Target, a YbjN domain-containing protein from Propionibacterium freudenreichii: MTLPGVTAERMQAAIVQVTEQVPAEVDGGWEVPAESNAVIRFEPPSDNGLLRVAVVSPVKIAQKDYPTVLMVFNEFNMKSTDATLYMTKVPRGTSWNVSADSFIMTADGLDEGQLIAAMRDAVDSLTKVVKMSPKTSAAWARKAD

Starting design, a 66-residue minibinder: MRFYGKPSEVKEFEYKGHDIIIETYKYNGKIVLVQVYIDDELELVFRAEPDKIMKDALDLIDFILS

The target site combines a helical stretch, from Tyr66 to Met78, with strands bearing Arg52, Tyr86, Asp101 and Phe103. The binder meets it with its own strands, helix and N-terminal loop. All structures and binding effects here are computed, not measured.

Each mutant makes substitutions in the incumbent, the best binder so far.

## Mutant 1

Could Arg2→Leu, Gly5→Met and Leu33→Gln give the binder a tighter hold?

Prediction: No, a looser hold. Leu2 cannot make the arginine's hydrogen bonds to the target backbone at Asn77 and Ser80, and instead touches target Phe103. Met5 reaches target Leu50 and Gln33 hydrogen-bonds to target Thr84, but these gains apparently do not compensate. The starting design stays.

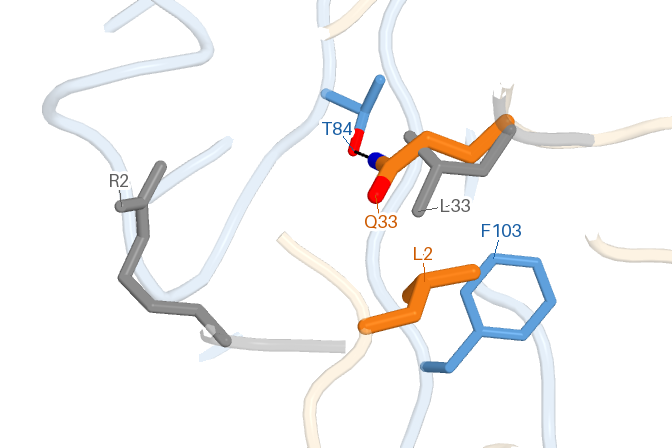
Arg2→Leu and Leu33→Gln near target Thr84 and Phe103, with the old binder overlaid on the new pose, old side chains gray, new ones orange and target residues blue. Only one of the repeated predictions is pictured each time, with dashes for its possible hydrogen bonds; the text follows the consensus of the predictions, so the two can differ.

## Mutant 2

Does the Arg2→Glu, Arg47→Ala and Leu60→Phe mutant gain or lose affinity?

Prediction: It loses a great deal. The mutant cannot be placed reliably on the target and is dropped. Alanine cannot supply the salt bridge from binder strand 4 to target Asp101, one plausible cause among three changes.

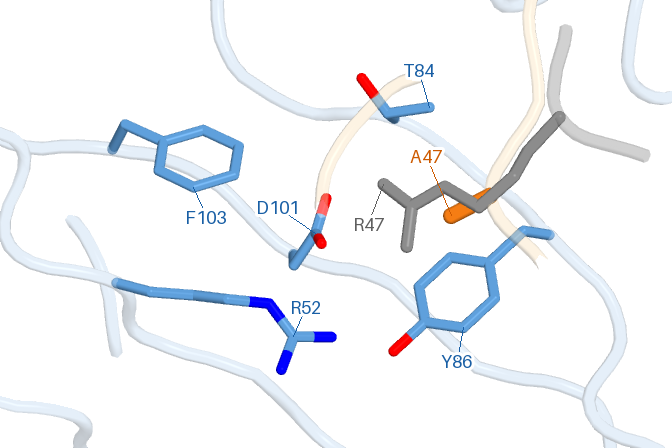
Arg47→Ala, with target Arg52, Tyr86 and Asp101.

## Mutant 3

What verdict would you give Arg2→Lys, Glu43→Phe and Leu60→Phe?

Prediction: Unfavourable; binding falls steeply. Binder position 43 keeps its backbone hydrogen bond to target Asn74. In the helix, Phe60 loses the leucine's contact with target Leu70, and Asp56 lets go of target Tyr66 and Leu70. The bulky ring may unseat the helix. The incumbent stands.

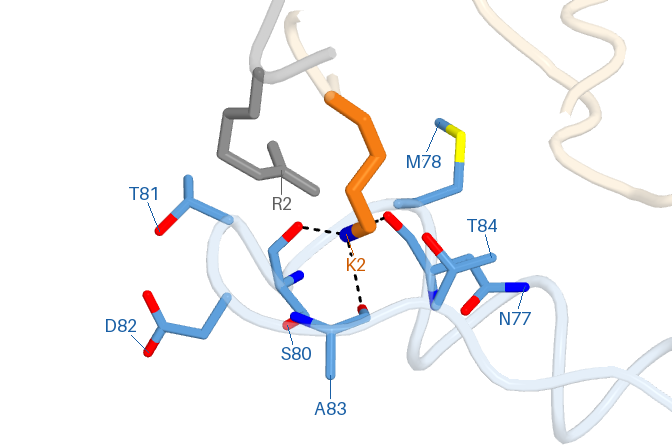
Arg2→Lys beside target Asn77, Ser80, Ala83 and Thr84.

## Mutant 4

With Leu42→Val, Ala48→Gln and Glu49→Lys, does binding match, exceed or fall short of the incumbent's?

Prediction: It falls far short. No dependable complex emerges, and nothing is kept. On strand 4, Leu42 rests against target Met78, which a shorter valine may miss. Binder positions 48 and 49 only graze the target beforehand, so their contacts explain little.

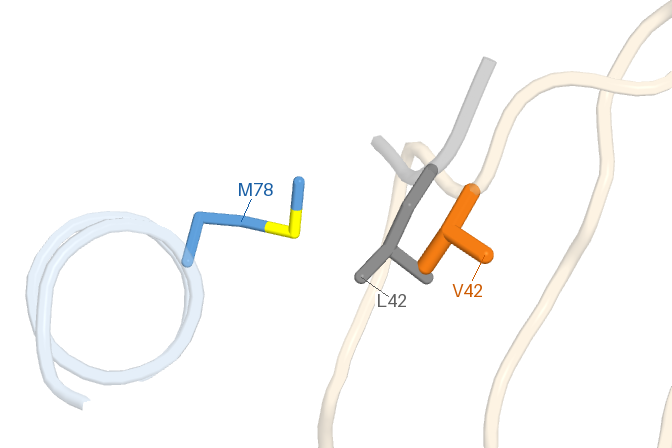
Leu42→Val, with target Met78.

## Mutant 5

Could Leu44→Ala, Asp51→Ser and Asp59→Leu tighten the binder's hold?

Prediction: Yes, a tighter hold. In the helix, Leu59 meets target Pro67, where aspartate had no lasting partner; a nonpolar side chain plausibly suits that ring. Ala44 gives up most contact with target Asn74, while binder Lys52 and Asp56 settle against target Tyr66. Ser51 stays off the interface. All three carry forward, their separate effects unknown.

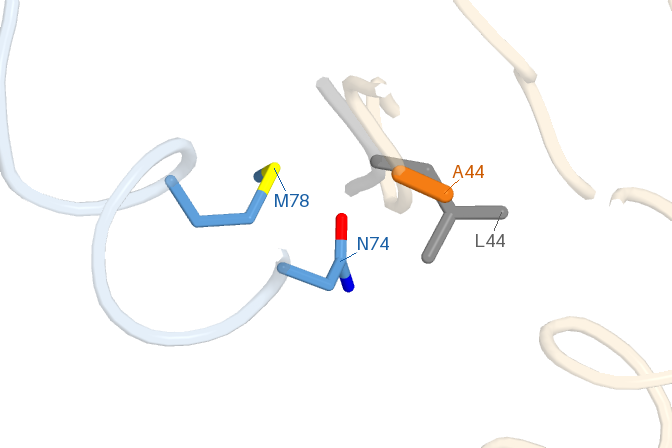
Leu44→Ala near target Asn74 and Met78.

## Mutant 6

Is affinity gained or lost with Phe46→His, Leu59→Lys and Leu60→Thr?

Prediction: Much is lost. Lys59 leaves target Pro67, and Thr60 keeps target Met71 but loses Leu70 and Asn74. Binder position 46 is marginal either way. Polar replacements probably weaken the helix's hydrophobic face, and the incumbent remains.

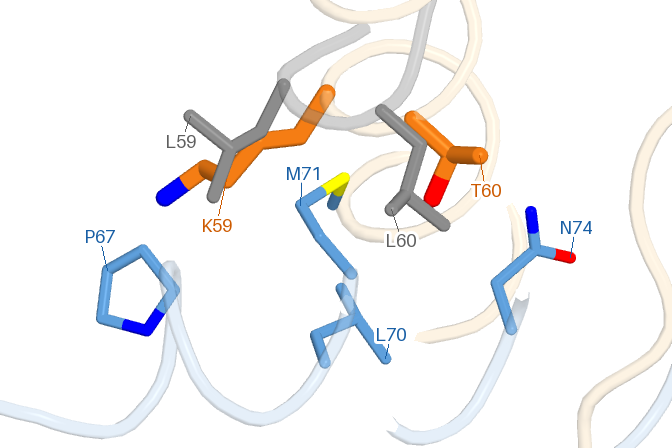
Leu60→Thr and Leu59→Lys, with target Pro67, Leu70, Met71 and Asn74.

## Mutant 7

How would you judge Glu43→Leu, Ala44→Pro and Asp56→Ser for binding?

Prediction: Strongly unfavourable; binding drops. The mutant has no trustworthy placement and is set aside. Proline may distort strand 4 between the residues whose backbone bonds to target Asn74, and serine may be too short to replace Asp56 against target Tyr66.

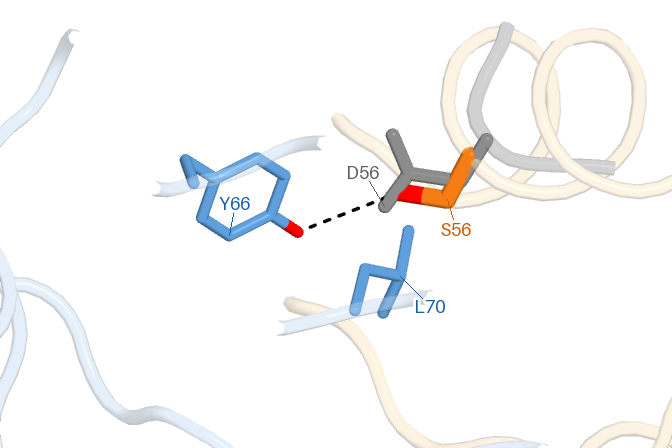
Asp56→Ser, with target Tyr66 and Leu70.

## Mutant 8

Does the Arg2→Lys, Gly29→Asp and Val36→Thr mutant retain, exceed or fall short of the incumbent's binding?

Prediction: It exceeds it. Lys2 hydrogen-bonds to the backbone of target Thr81, replacing arginine's wider network, while Asp29 and Thr36 have no stable target partner. Binder Tyr4 and Leu33 gain contact with target Phe103, and Arg47 bonds to target Thr84, suggesting a shift in seating. All three substitutions are kept, though mutant 3 shows that Lys2 does not guarantee a gain.

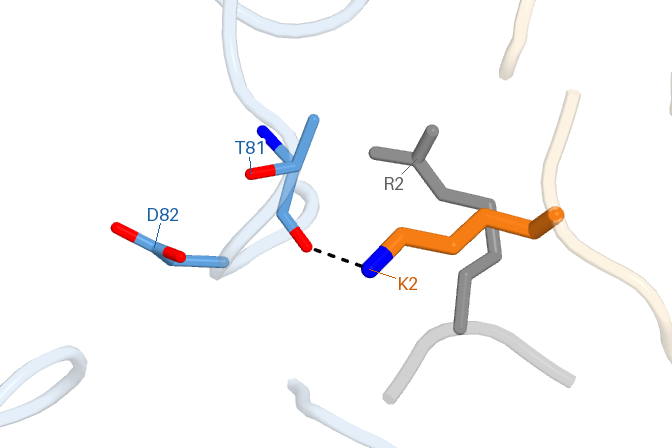
Arg2→Lys near target Thr81 and Asp82, with the old binder overlaid on the new pose.

## Mutant 9

Could Tyr4→Asn, Leu42→Phe and Phe63→Tyr give a firmer grip?

Prediction: No, a looser one. Asn4 forfeits the tyrosine's packing against target Leu50 and Phe103. Phe42 still meets target Met78, and Tyr63 adds a hydrogen bond to target Glu75. The lost nonpolar cover may outweigh that bond. The incumbent stays.

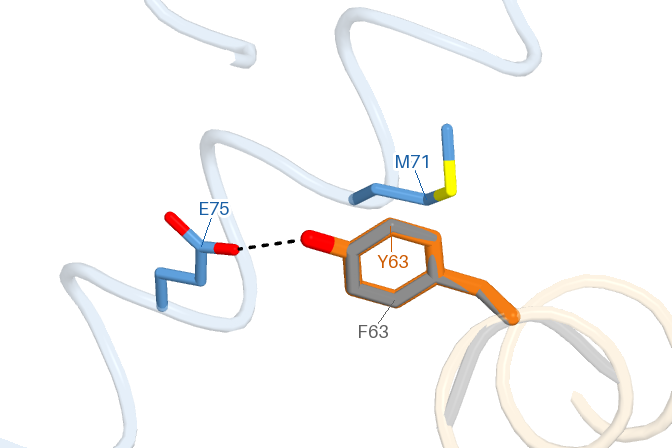
Phe63→Tyr beside target Met71 and Glu75.

## Mutant 10

Do Ile31→Leu, Val32→Ala and Glu41→Lys raise or lower affinity?

Prediction: They raise it. On strand 3, Ile31 only brushes target Tyr86 and Thr88, whereas Leu31 lies against target Arg52. Branching farther from the backbone may help it reach the arginine. Ala32 and Lys41 make no persistent target contact, though indirect effects are possible. This mutant becomes the incumbent.

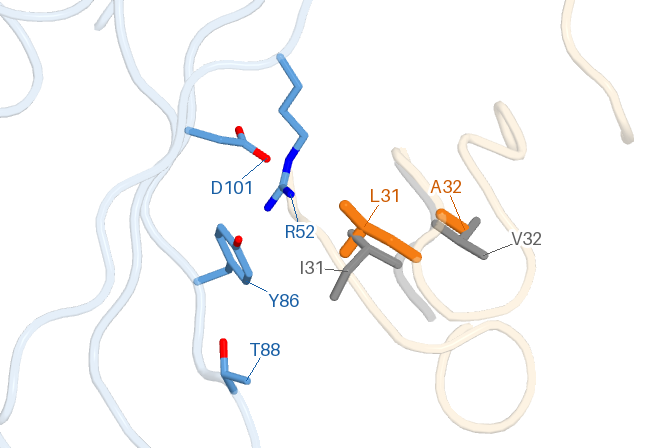
Ile31→Leu and Val32→Ala, with target Arg52, Tyr86 and Thr88.

## Mutant 11

What is your verdict on Leu31→Ile, Ala44→Leu and Leu59→Asp?

Prediction: Unfavourable; binding drops sharply. Each substitution restores a starting residue. Ile31 nearly loses target Arg52, Asp59 abandons the leucine's current partner, target Leu70, and Leu44 adds bulk without firm contact. Binder Asp56 also parts from target Tyr66. This supports the incumbent's trio as a group, and it is retained.

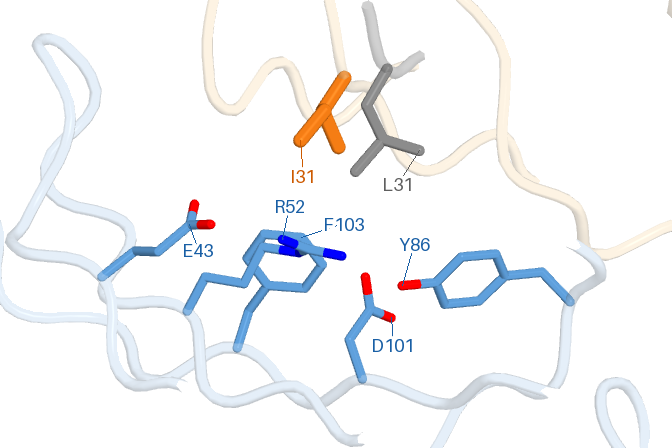
Leu31→Ile near target Arg52, Tyr86 and Phe103.

## Mutant 12

With Arg47→Phe, Lys52→His and Leu59→Ile, does binding equal, surpass or trail the incumbent's?

Prediction: It trails by a wide margin. Phe47 lies against target Tyr86 and Phe103 but sacrifices the salt bridge to target Asp101 and the hydrogen bond to target Thr84. Binder His52 and Ile59 both add packing, which suggests that extra contact cannot replace those polar partnerships. None is kept.

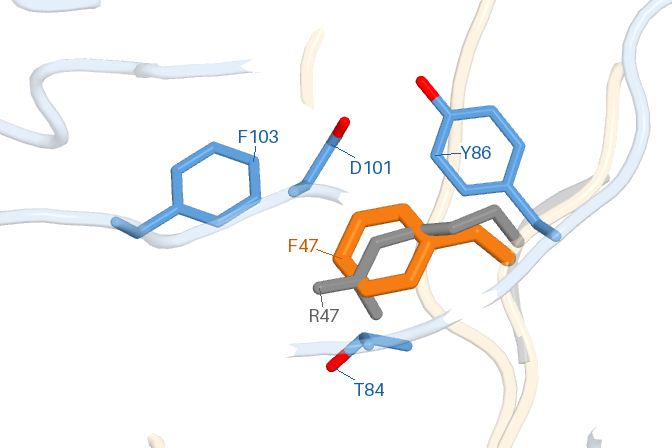
Arg47→Phe among target Thr84, Tyr86, Asp101 and Phe103.

## Mutant 13

Could Val45→Ile, Asp56→Phe and Leu59→Glu strengthen the hold?

Prediction: No, it is far looser. Ile45 preserves valine's contacts. Phe56 reaches target Trp96 but cannot hydrogen-bond to target Tyr66; Glu59 takes over that bond while leaving target Leu70. Rearranging the helix's polar and nonpolar groups may spoil its fit. The incumbent stands.

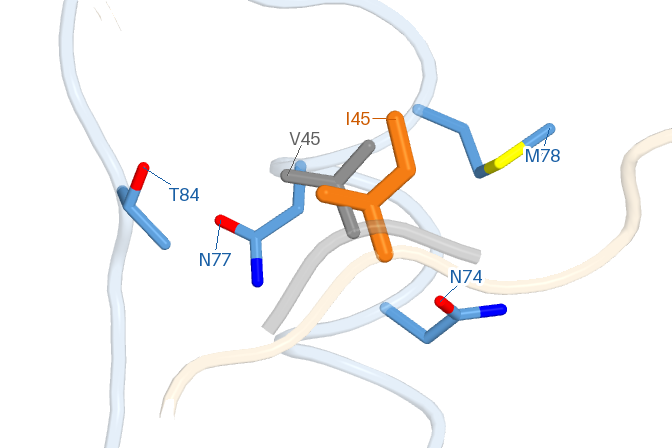
Val45→Ile beside target Asn74, Asn77 and Met78.

## Mutant 14

Does affinity rise or fall with Tyr27→Gln, Leu42→Phe and Ala44→His?

Prediction: It falls a long way. On strand 2, Tyr27 hydrogen-bonds to target Glu43 and touches target Leu50, Arg52 and Phe103; glutamine keeps only the last. Phe42 retains target Met78 and His44 meets target Asn74, but Val45 loses target Met78. Both the missing ring and crowding on strand 4 could contribute. The mutant is dropped.

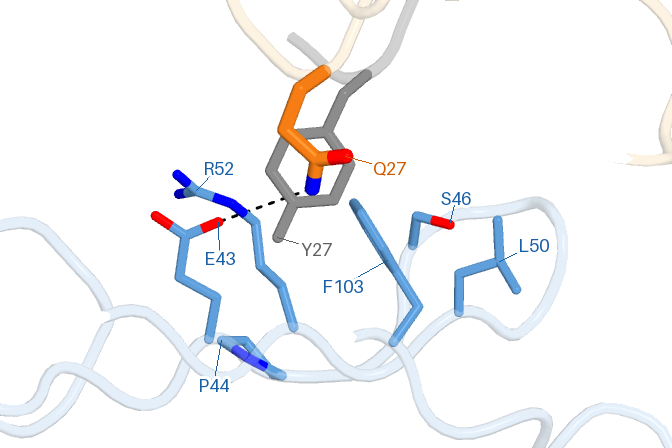
Tyr27→Gln, with target Glu43, Leu50, Arg52 and Phe103.

## Mutant 15

How would you rate Tyr4→Leu, Leu31→Arg and Val45→Tyr?

Prediction: Unfavourable; binding goes down. Leu4 only skims target Phe103, and Arg31 brings a probably repulsive positive charge near target Arg52. Tyr45 keeps the backbone bonds but trades target Met78 for Thr84. The incumbent is unchanged.

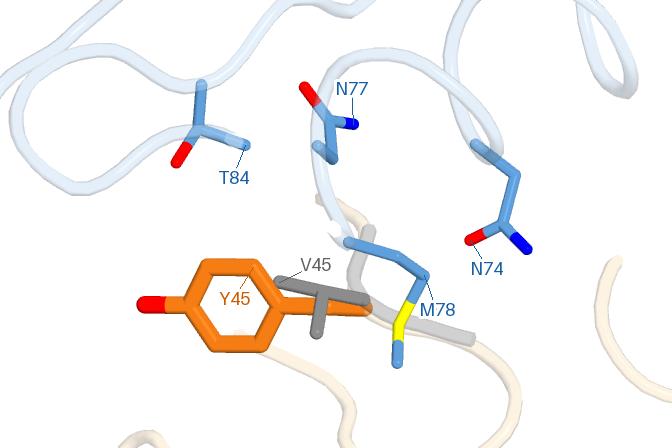
Val45→Tyr near target Asn74, Asn77, Met78 and Thr84.

## Mutant 16

Does the Leu33→Tyr, Phe46→Leu and Leu60→Lys mutant retain, exceed or fall short of the incumbent's binding?

Prediction: It falls far short. No reliable bound arrangement is found, so the new contacts are unknown. Lysine would put a charge where Leu60 meets nonpolar target Leu70 and Met71, and Tyr33 might crowd target Phe103. None carries forward.

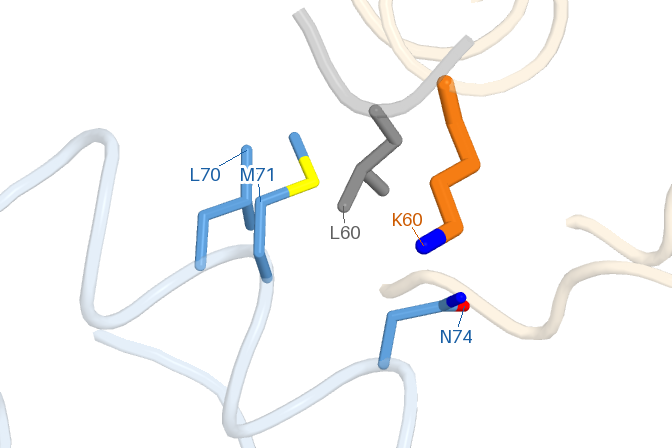
Leu60→Lys, with target Leu70, Met71 and Asn74.

## What this target wants

The best design is mutant 10, which includes the substitutions of mutants 5 and 8 and is predicted to bind far better than the start.

Final sequence: MKFYGKPSEVKEFEYKGHDIIIETYKYNDKLALVQTYIDDKLEAVFRAEPSKIMKDALLLIDFILS

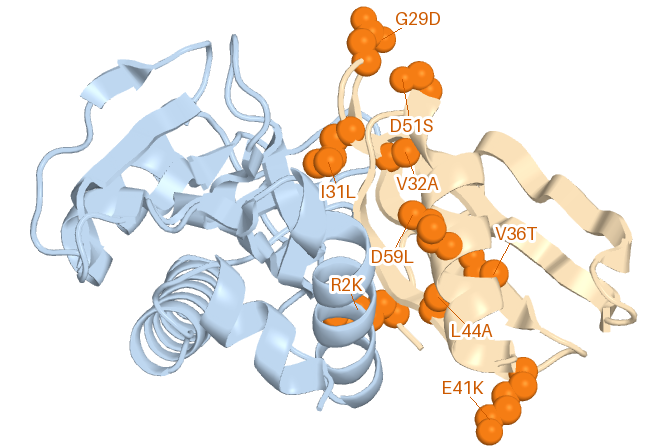
The final complex, with the target pale blue, the binder pale orange and side chains that differ from the start as orange spheres.

Because substitutions come in threes, preferences at single positions remain inferences. On the binder's helix, the predictions favour nonpolar Leu59, Leu60 and Phe63 over target Pro67, Leu70 and Met71, with Asp56 hydrogen-bonding to target Tyr66.

Along strand 4, they favour backbone bonds from positions 43 and 45 to the target's Asn74 and Asn77 patch, a small Ala44, and aliphatic Leu42 and Val45 against target Met78. Binder Arg47 supplies the charge and hydrogen bond that suit target Asp101 and Thr84. Around target Phe103, they favour the binder's aromatic Tyr4 and Tyr27 and nonpolar Leu33, with Tyr27 also bonding to target Glu43 and an uncharged Leu31 beside target Arg52.

The predictions argue against charged or polar residues at binder positions 59 and 60, phenylalanine at 60, proline at 44, positive charge at 31, and giving up Tyr4, Tyr27, Arg47 or Asp56, even in exchange for more packing elsewhere.